The target is the ferredoxin subunit of a bifunctional 3-phenylpropionate/cinnamic acid dioxygenase from Chloroflexota, or possibly one domain of it: MYQKIGHLNDFKNNQIVTYFYDDREILTVKIQDEIFAVDNICSHAEEQLCEGAVIENEIECPRHGARFNLKTGEATEGPALLPIDTFNIKMSDNGDILIES

The starting binder is a nanobody of 124 residues: DVQLVESGGGLVQPGGSLRLSCAYSGSVSSIRYMDWYRQAPGKERELVAGIARIYSTGADSTNYADSVKGRFTISRDSAKNTVYLQMNSLKPEDTAVYYCNARGYLNRKLESYWGQGTQVTVSS

Modelled complex:
Amino acid sequence: MYQKIGHLNDFKNNQIVTYFYDDREILTVKIQDEIFAVDNICSHAEEQLCEGAVIENEIECPRHGARFNLKTGEATEGPALLPIDTFNIKMSDNGDILIES
Amino acid sequence: DVQLVESGGGLVQPGGSLRLSCAYSGSVSSIRYMDWYRQAPGKERELVAGIARIYSTGADSTNYADSVKGRFTISRDSAKNTVYLQMNSLKPEDTAVYYCNARGYLNRKLESYWGQGTQVTVSS
Repeated sequence: MYQKIGHLNDFKNNQIVTYFYDDREILTVKIQDEIFAVDNICSHAEEQLCEGAVIENEIECPRHGARFNLKTGEATEGPALLPIDTFNIKMSDNGDILIES
Repeated sequence: DVQLVESGGGLVQPGGSLRLSCAYSGSVSSIRYMDWYRQAPGKERELVAGIARIYSTGADSTNYADSVKGRFTISRDSAKNTVYLQMNSLKPEDTAVYYCNARGYLNRKLESYWGQGTQVTVSS
């Protein structure tokens, strides 16, 4: 089951957009024609990843430089130990962004 | 609101074992990550081990700092609202106050909760 959380227009001026879904904040990142969705909480620290930097296909936590693969959620650079959750999304013909429950 | 209470610390000889417990209560459904940290006198608090439930599968994911891999095991008993740290082959450098940490969202804001800590002393 898919639920609308946003629209492609939300990315018009931003590569990173956050949405709230299922009592958590979802970090969405647009890279070219793809959008990735991960949990916005860094698994290492009390940081929000939306405050960090996108480097290729990874998101870097702003405080300690932990990095996570946006497709898999795996921690790719310390100090983070645990992966972050990923979410399945798709885009509809009219530009809606849908998240799988 | 989440409350955390650590227990199980103590004095142990090198090579010995201890099992730490972290009992959590309150708004437990909001917890995303639970971790053990430790802090030796005059040093920064460091992450030791962590456990998180994977959203898509419901399974637990665990990992460890390199300094404790193969010696420490983190686990969760959800029925008892408790996370454990089994510490084997203890070394003097493991001496520290061990803190339980829980993180999650409350009212759309990231929250972090800490216990009071439990002392582990490894001494010959």

The site takes in target F20 and D23 to E25, the region from D39 to E46, the stretch from L81 to N88, and the end of the chain. Numbering is sequential along each chain, with no antibody scheme, and CDR1 to CDR3 are the nanobody's binding loops. Every structure and outcome here comes from computation rather than measurement.

Q: Step 1 makes Y105G and R108Q in CDR3. Is the binder predicted to hold the target more firmly?

A: No, less firmly, so the starting design remains the current lead. Binder Y105 rests against target R24, E25 and I41, and binder R108 against target F20. The variant cannot be placed reliably. Losing the ring and shortening the arginine may both cost contact surface, but their effects cannot be separated.

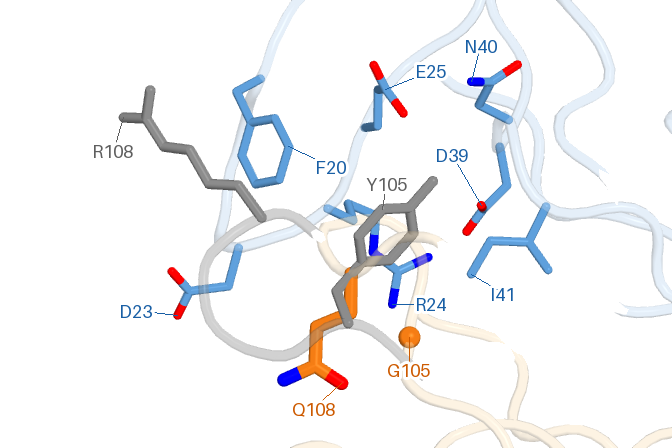
Y105G and R108Q are laid onto the earlier pose near target F20, R24, E25 and I41, with old side chains gray, new ones orange and target residues blue. Throughout, dashed lines are the polar contacts of just the one model drawn; the text counts only contacts that most of the models share.

Q: Does step 2, A52V in CDR2 with R108K in CDR3, raise, lower or preserve predicted binding?

A: It roughly preserves it, and neither change is kept. Binder A52 grazes target L82, while binder R108 lies on target F20. Both replacements are chemically conservative, which may explain the tolerance, though the variant's pose is too uncertain to show whether those contacts survive.

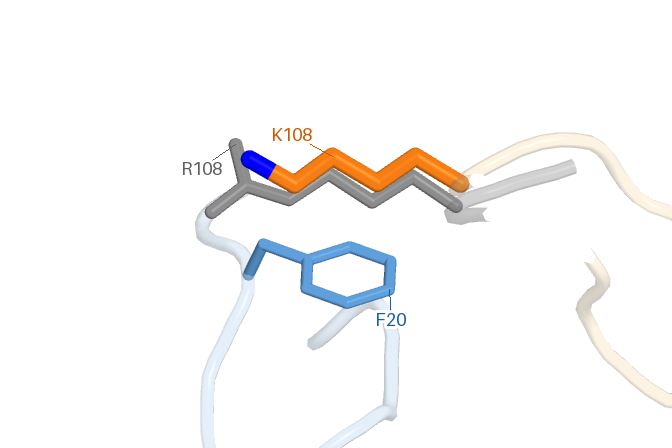
R108K is shown beside target F20.

Q: Suppose step 3 brings S56K in CDR2 and S112K in CDR3. Do we expect a poorer binder?

A: No, a better one is predicted, and it becomes the current lead. Binder S56 has no steady contact, whereas lysine lies along target T86 and F87 and hydrogen-bonds to T86 and N88. At binder position 112, a hydrogen bond to target E46 becomes a salt bridge. Either change could contribute.

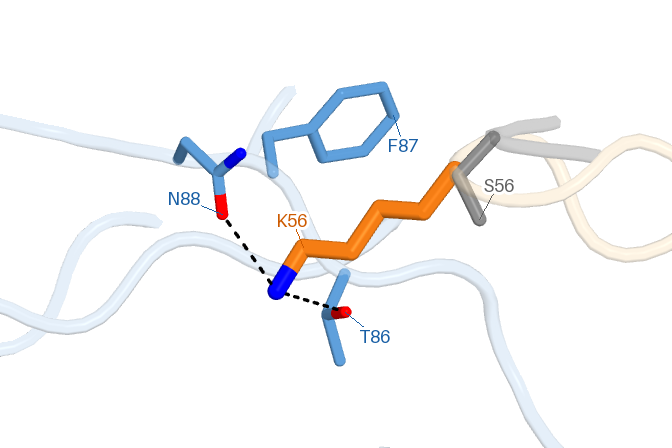
S56K is shown with target T86, F87 and N88.

Q: With K112E in CDR3 as step 4, is the modelled grip any firmer?

A: No, about as firm as before, and K112 stays. Glutamate still rests against target E46, but puts like charges together where the salt bridge was. Binder R32 also gains contact with target R24. That a charge reversal matters so little suggests the bridge contributes little.

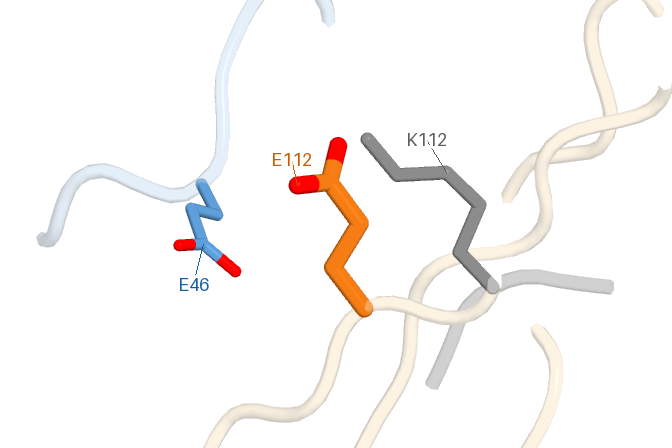
K112E is shown beside target E46.

Q: Step 5 pairs R32L in CDR1 with R108H in CDR3. Does predicted binding rise, fall or hold?

A: It falls sharply, and both changes are dropped. In the current lead, binder R32 forms a salt bridge with target D85, though it also sits near the positive target R24. Leucine cannot make that bridge, and histidine may fit target F20 less well than arginine. With no dependable pose, either explanation remains open.

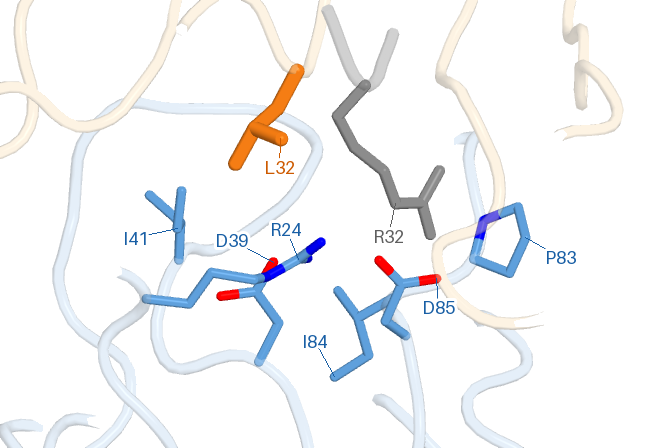
R32L is shown among target R24, D39, I41 and D85.

Q: If step 6 introduces Y33F in CDR1 and R53G in CDR2, is the binder expected to be poorer?

A: Yes, much poorer in the prediction, so the current lead stands. Binder Y33 nestles against target S43 and L82, and binder R53 only brushes target D85. The variant has no trustworthy placement. Removing the tyrosine hydroxyl may matter, or glycine may loosen CDR2.

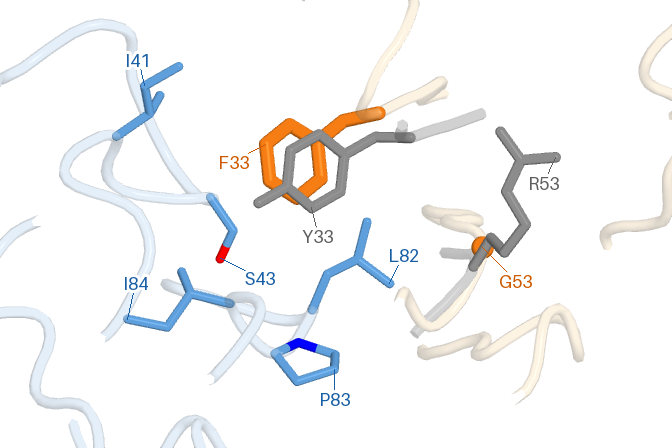
Y33F and R53G are shown near target S43, L82 and P83.

Q: Step 7 combines K56S in CDR2 with K112E in CDR3. Does the modelled binder hold on more tightly?

A: No, less tightly, and both lysines stay. The new contacts are uncertain, but K112E alone makes little difference in step 4. That points to the loss of binder K56, probably because serine is too short to reach target T86, F87 and N88.

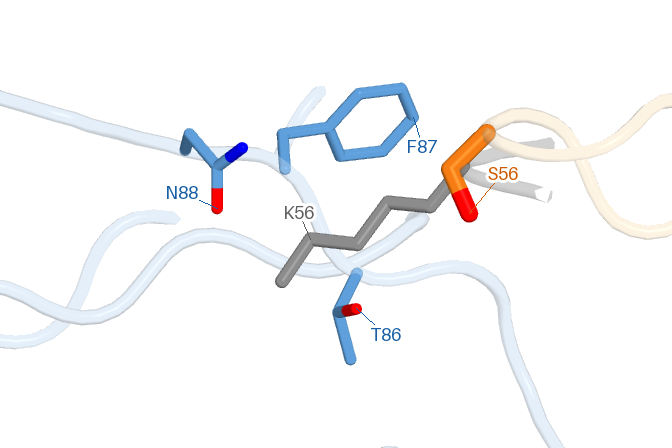
K56S is shown with target T86, F87 and N88.

Q: Does N107S in CDR3, step 8's neighbour in sequence, come into play?

Q: Does step 8, Y33M in CDR1 with I51W in CDR2, strengthen, weaken or preserve computed binding?

A: It weakens it greatly, and neither change is kept. Methionine removes the ring that meets target S43 and L82, while tryptophan adds bulk where binder I51 only skims target L82. Lost packing and crowding are both plausible, but no reliable pose distinguishes them.

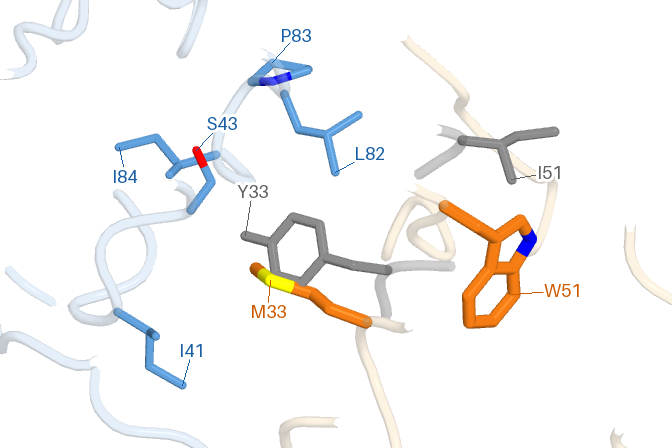
Y33M and I51W are shown near target S43, L82 and P83.

Q: Suppose step 9 puts N107S into CDR3. Is a poorer binder predicted?

A: No, one about as good, and N107 stays. Neither residue makes steady contact with the target here, which fits the outcome. Binder L110 picks up contact with target E46, without evident benefit.

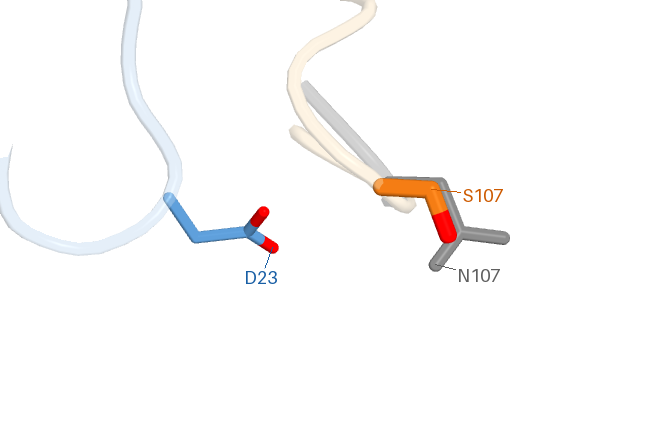
N107S is shown beside target D23.

Q: Given Y55R in CDR2 and L106R in CDR3 at step 10, is the predicted hold firmer?

A: Yes, firmer, and both changes enter the current lead. Binder position 55 keeps its backbone hydrogen bond to target D85 and its packing against D85 and F87. It trades a hydrogen bond to target D22 for one to the target T86 backbone, and packing on target R24 gives way to a close approach of like charges. Binder R106 lightly touches target D23, where leucine has no steady contact.

Elsewhere, binder Y33 gains a hydrogen bond to the target P83 backbone, and binder Y105 leaves target I41. Added positive charge may suit this acid-rich site, but neither arginine can take the credit alone.

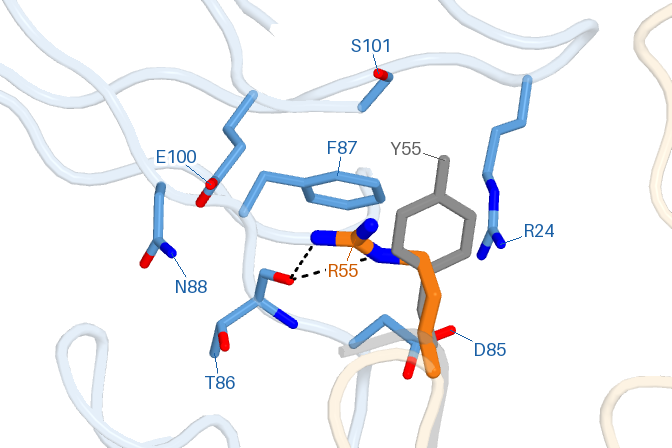
Y55R is shown among target R24, D85, T86 and F87.

Q: Does R32W in CDR1, step 11, raise, lower or preserve predicted affinity?

A: It lowers it greatly, so R32 stays. The arginine lies against target D85 and forms a salt bridge with it, while the tryptophan variant finds no convincing pose. This single change shows that the position matters, probably through lost charge, added bulk or both.

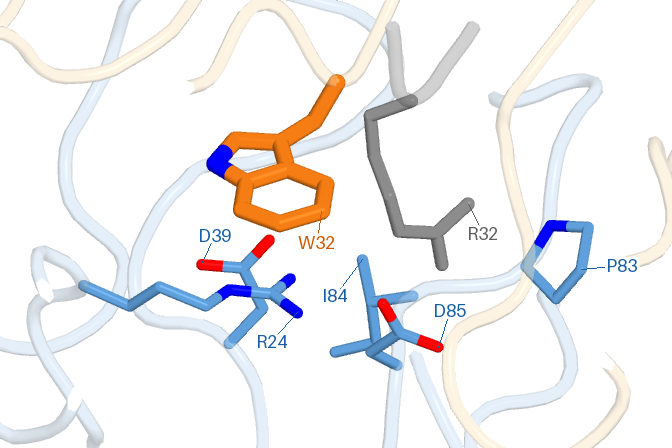
R32W is shown near target R24, D39 and D85.

Q: Imagine K56N in CDR2 and R106L in CDR3 as step 12. Is the computed result a poorer binder?

A: Yes, a far poorer one, and both changes are discarded. Asparagine keeps a hydrogen bond to target T86 but loses the one to N88 and the packing along T86 and F87. Leucine gives up the light touch on target D23. New contacts from binder R55 to the target E100 backbone and from binder Y105 to target I41 do not compensate. The result fits a need for reach at position 56, although each change also removes a positive charge.

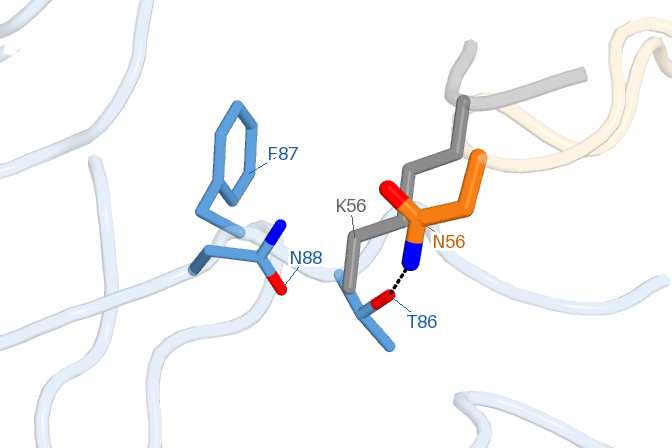
K56N is shown with target T86, F87 and N88.

Q: With R103S in CDR3 at step 13, should we expect a firmer hold?

A: No, the predicted hold is about the same, and R103 stays. Serine loses the hydrogen bond to the target S43 backbone. Meanwhile, binder Y105 regains target I41, and binder R55 no longer sits close to target R24. The lost bond may be minor, or these shifts may offset it.

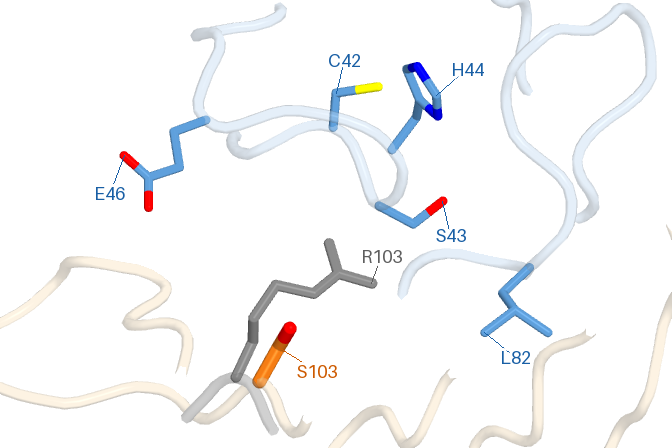
R103S is shown near target C42, S43 and H44.

Q: Step 14 makes D35F in CDR1. Does modelled binding go up, go down or stay level?

A: It stays about level, and the change is not kept. Phenylalanine settles against target L82, which aspartate hardly reaches. Binder R103 gains a hydrogen bond to the target H44 backbone and binder K112 packs against target E46, while binder R32 loses its packing on target D85. Added contact need not improve a prediction.

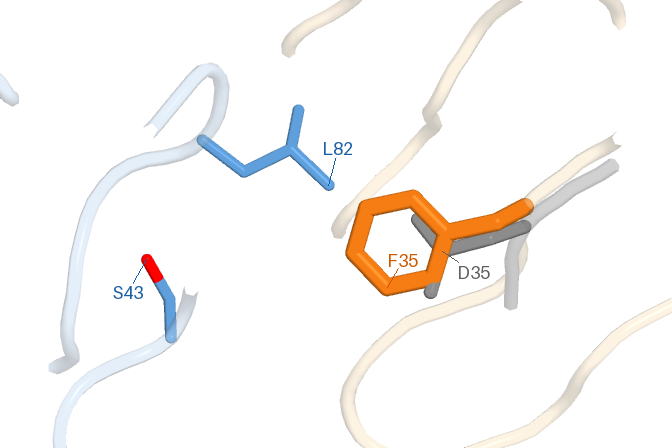
D35F is shown beside target S43 and L82.

Q: Suppose CDR3 carries N107E and L110S in step 15. Is the binder predicted to be poorer?

A: Yes, poorer, so the current lead stands. Binder N107 by now makes a backbone hydrogen bond to target D23, whereas glutamate scarcely meets that residue and shares its charge. Binder L110 touches target I41 and E46, but serine keeps only I41. Binder Y33 also loses its bond to target P83, although binder Y105 and K112 gain packing. Either change could be responsible.

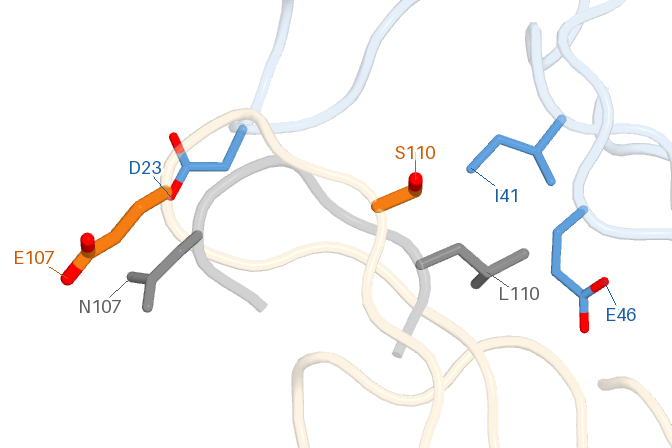
N107E and L110S are shown with target D23, I41 and E46.

Q: With R32K in CDR1 as step 16, is the binder predicted to hold on more firmly?

A: Yes, far more firmly, and this becomes the current lead. Lysine keeps the packing and salt bridge with target D85, without arginine's close approach to target R24. Its smaller charged group probably retains the attraction while easing repulsion. That fits the leucine and tryptophan variants too, since neither can form the bridge.

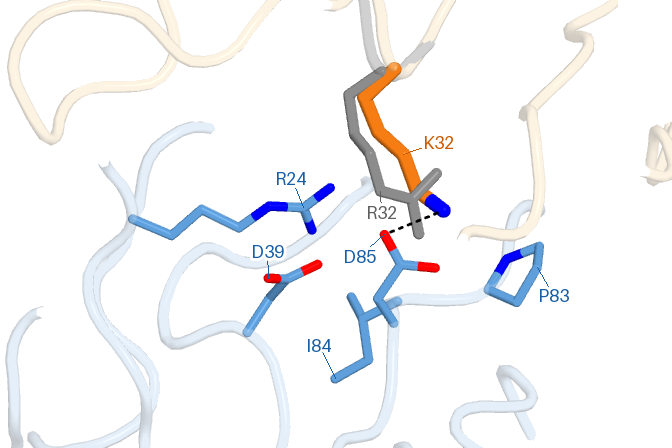
R32K is shown near target R24, D39 and D85.

The best design overall carries R32K, Y55R, S56K, L106R and S112K, and is predicted to bind far better than the start: DVQLVESGGGLVQPGGSLRLSCAYSGSVSSIKYMDWYRQAPGKERELVAGIARIRKTGADSTNYADSVKGRFTISRDSAKNTVYLQMNSLKPEDTAVYYCNARGYRNRKLEKYWGQGTQVTVSS

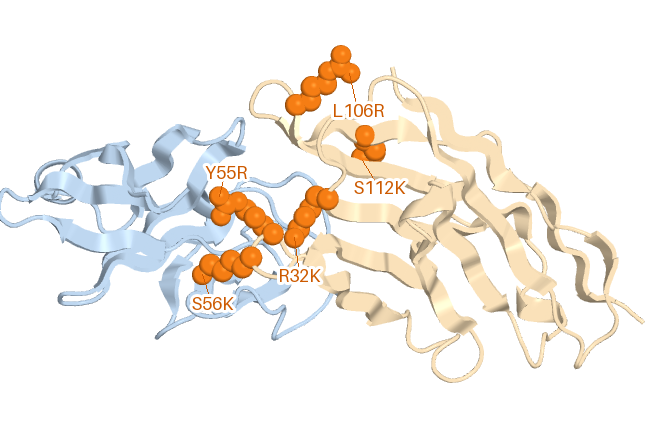
The final complex is shown with the target pale blue, the binder pale orange and the side chains that differ from the start as orange spheres.

What, then, does this target want? The predictions favor a binder whose CDR1 and CDR2 engage target L81 to N88. The clearest preferences are lysine at binder position 32, pairing with target D85 while staying clear of target R24, and lysine at binder position 56, reaching target T86 to N88. Support is less direct, coming only from paired changes, for arginines at binder positions 55 and 106, tyrosines at 33 and 105, a long positive side chain at 108 and leucine at 110.

Binder positions 35, 103 and 112 tolerate the single changes tried, as does 107 with serine. The predictions argue against uncharged, hydrophobic residues at 32 and short ones at 56, and more tentatively against stripping the tyrosines, placing glycine at 53 or a bulky ring at 51, or bringing an acid near target D23.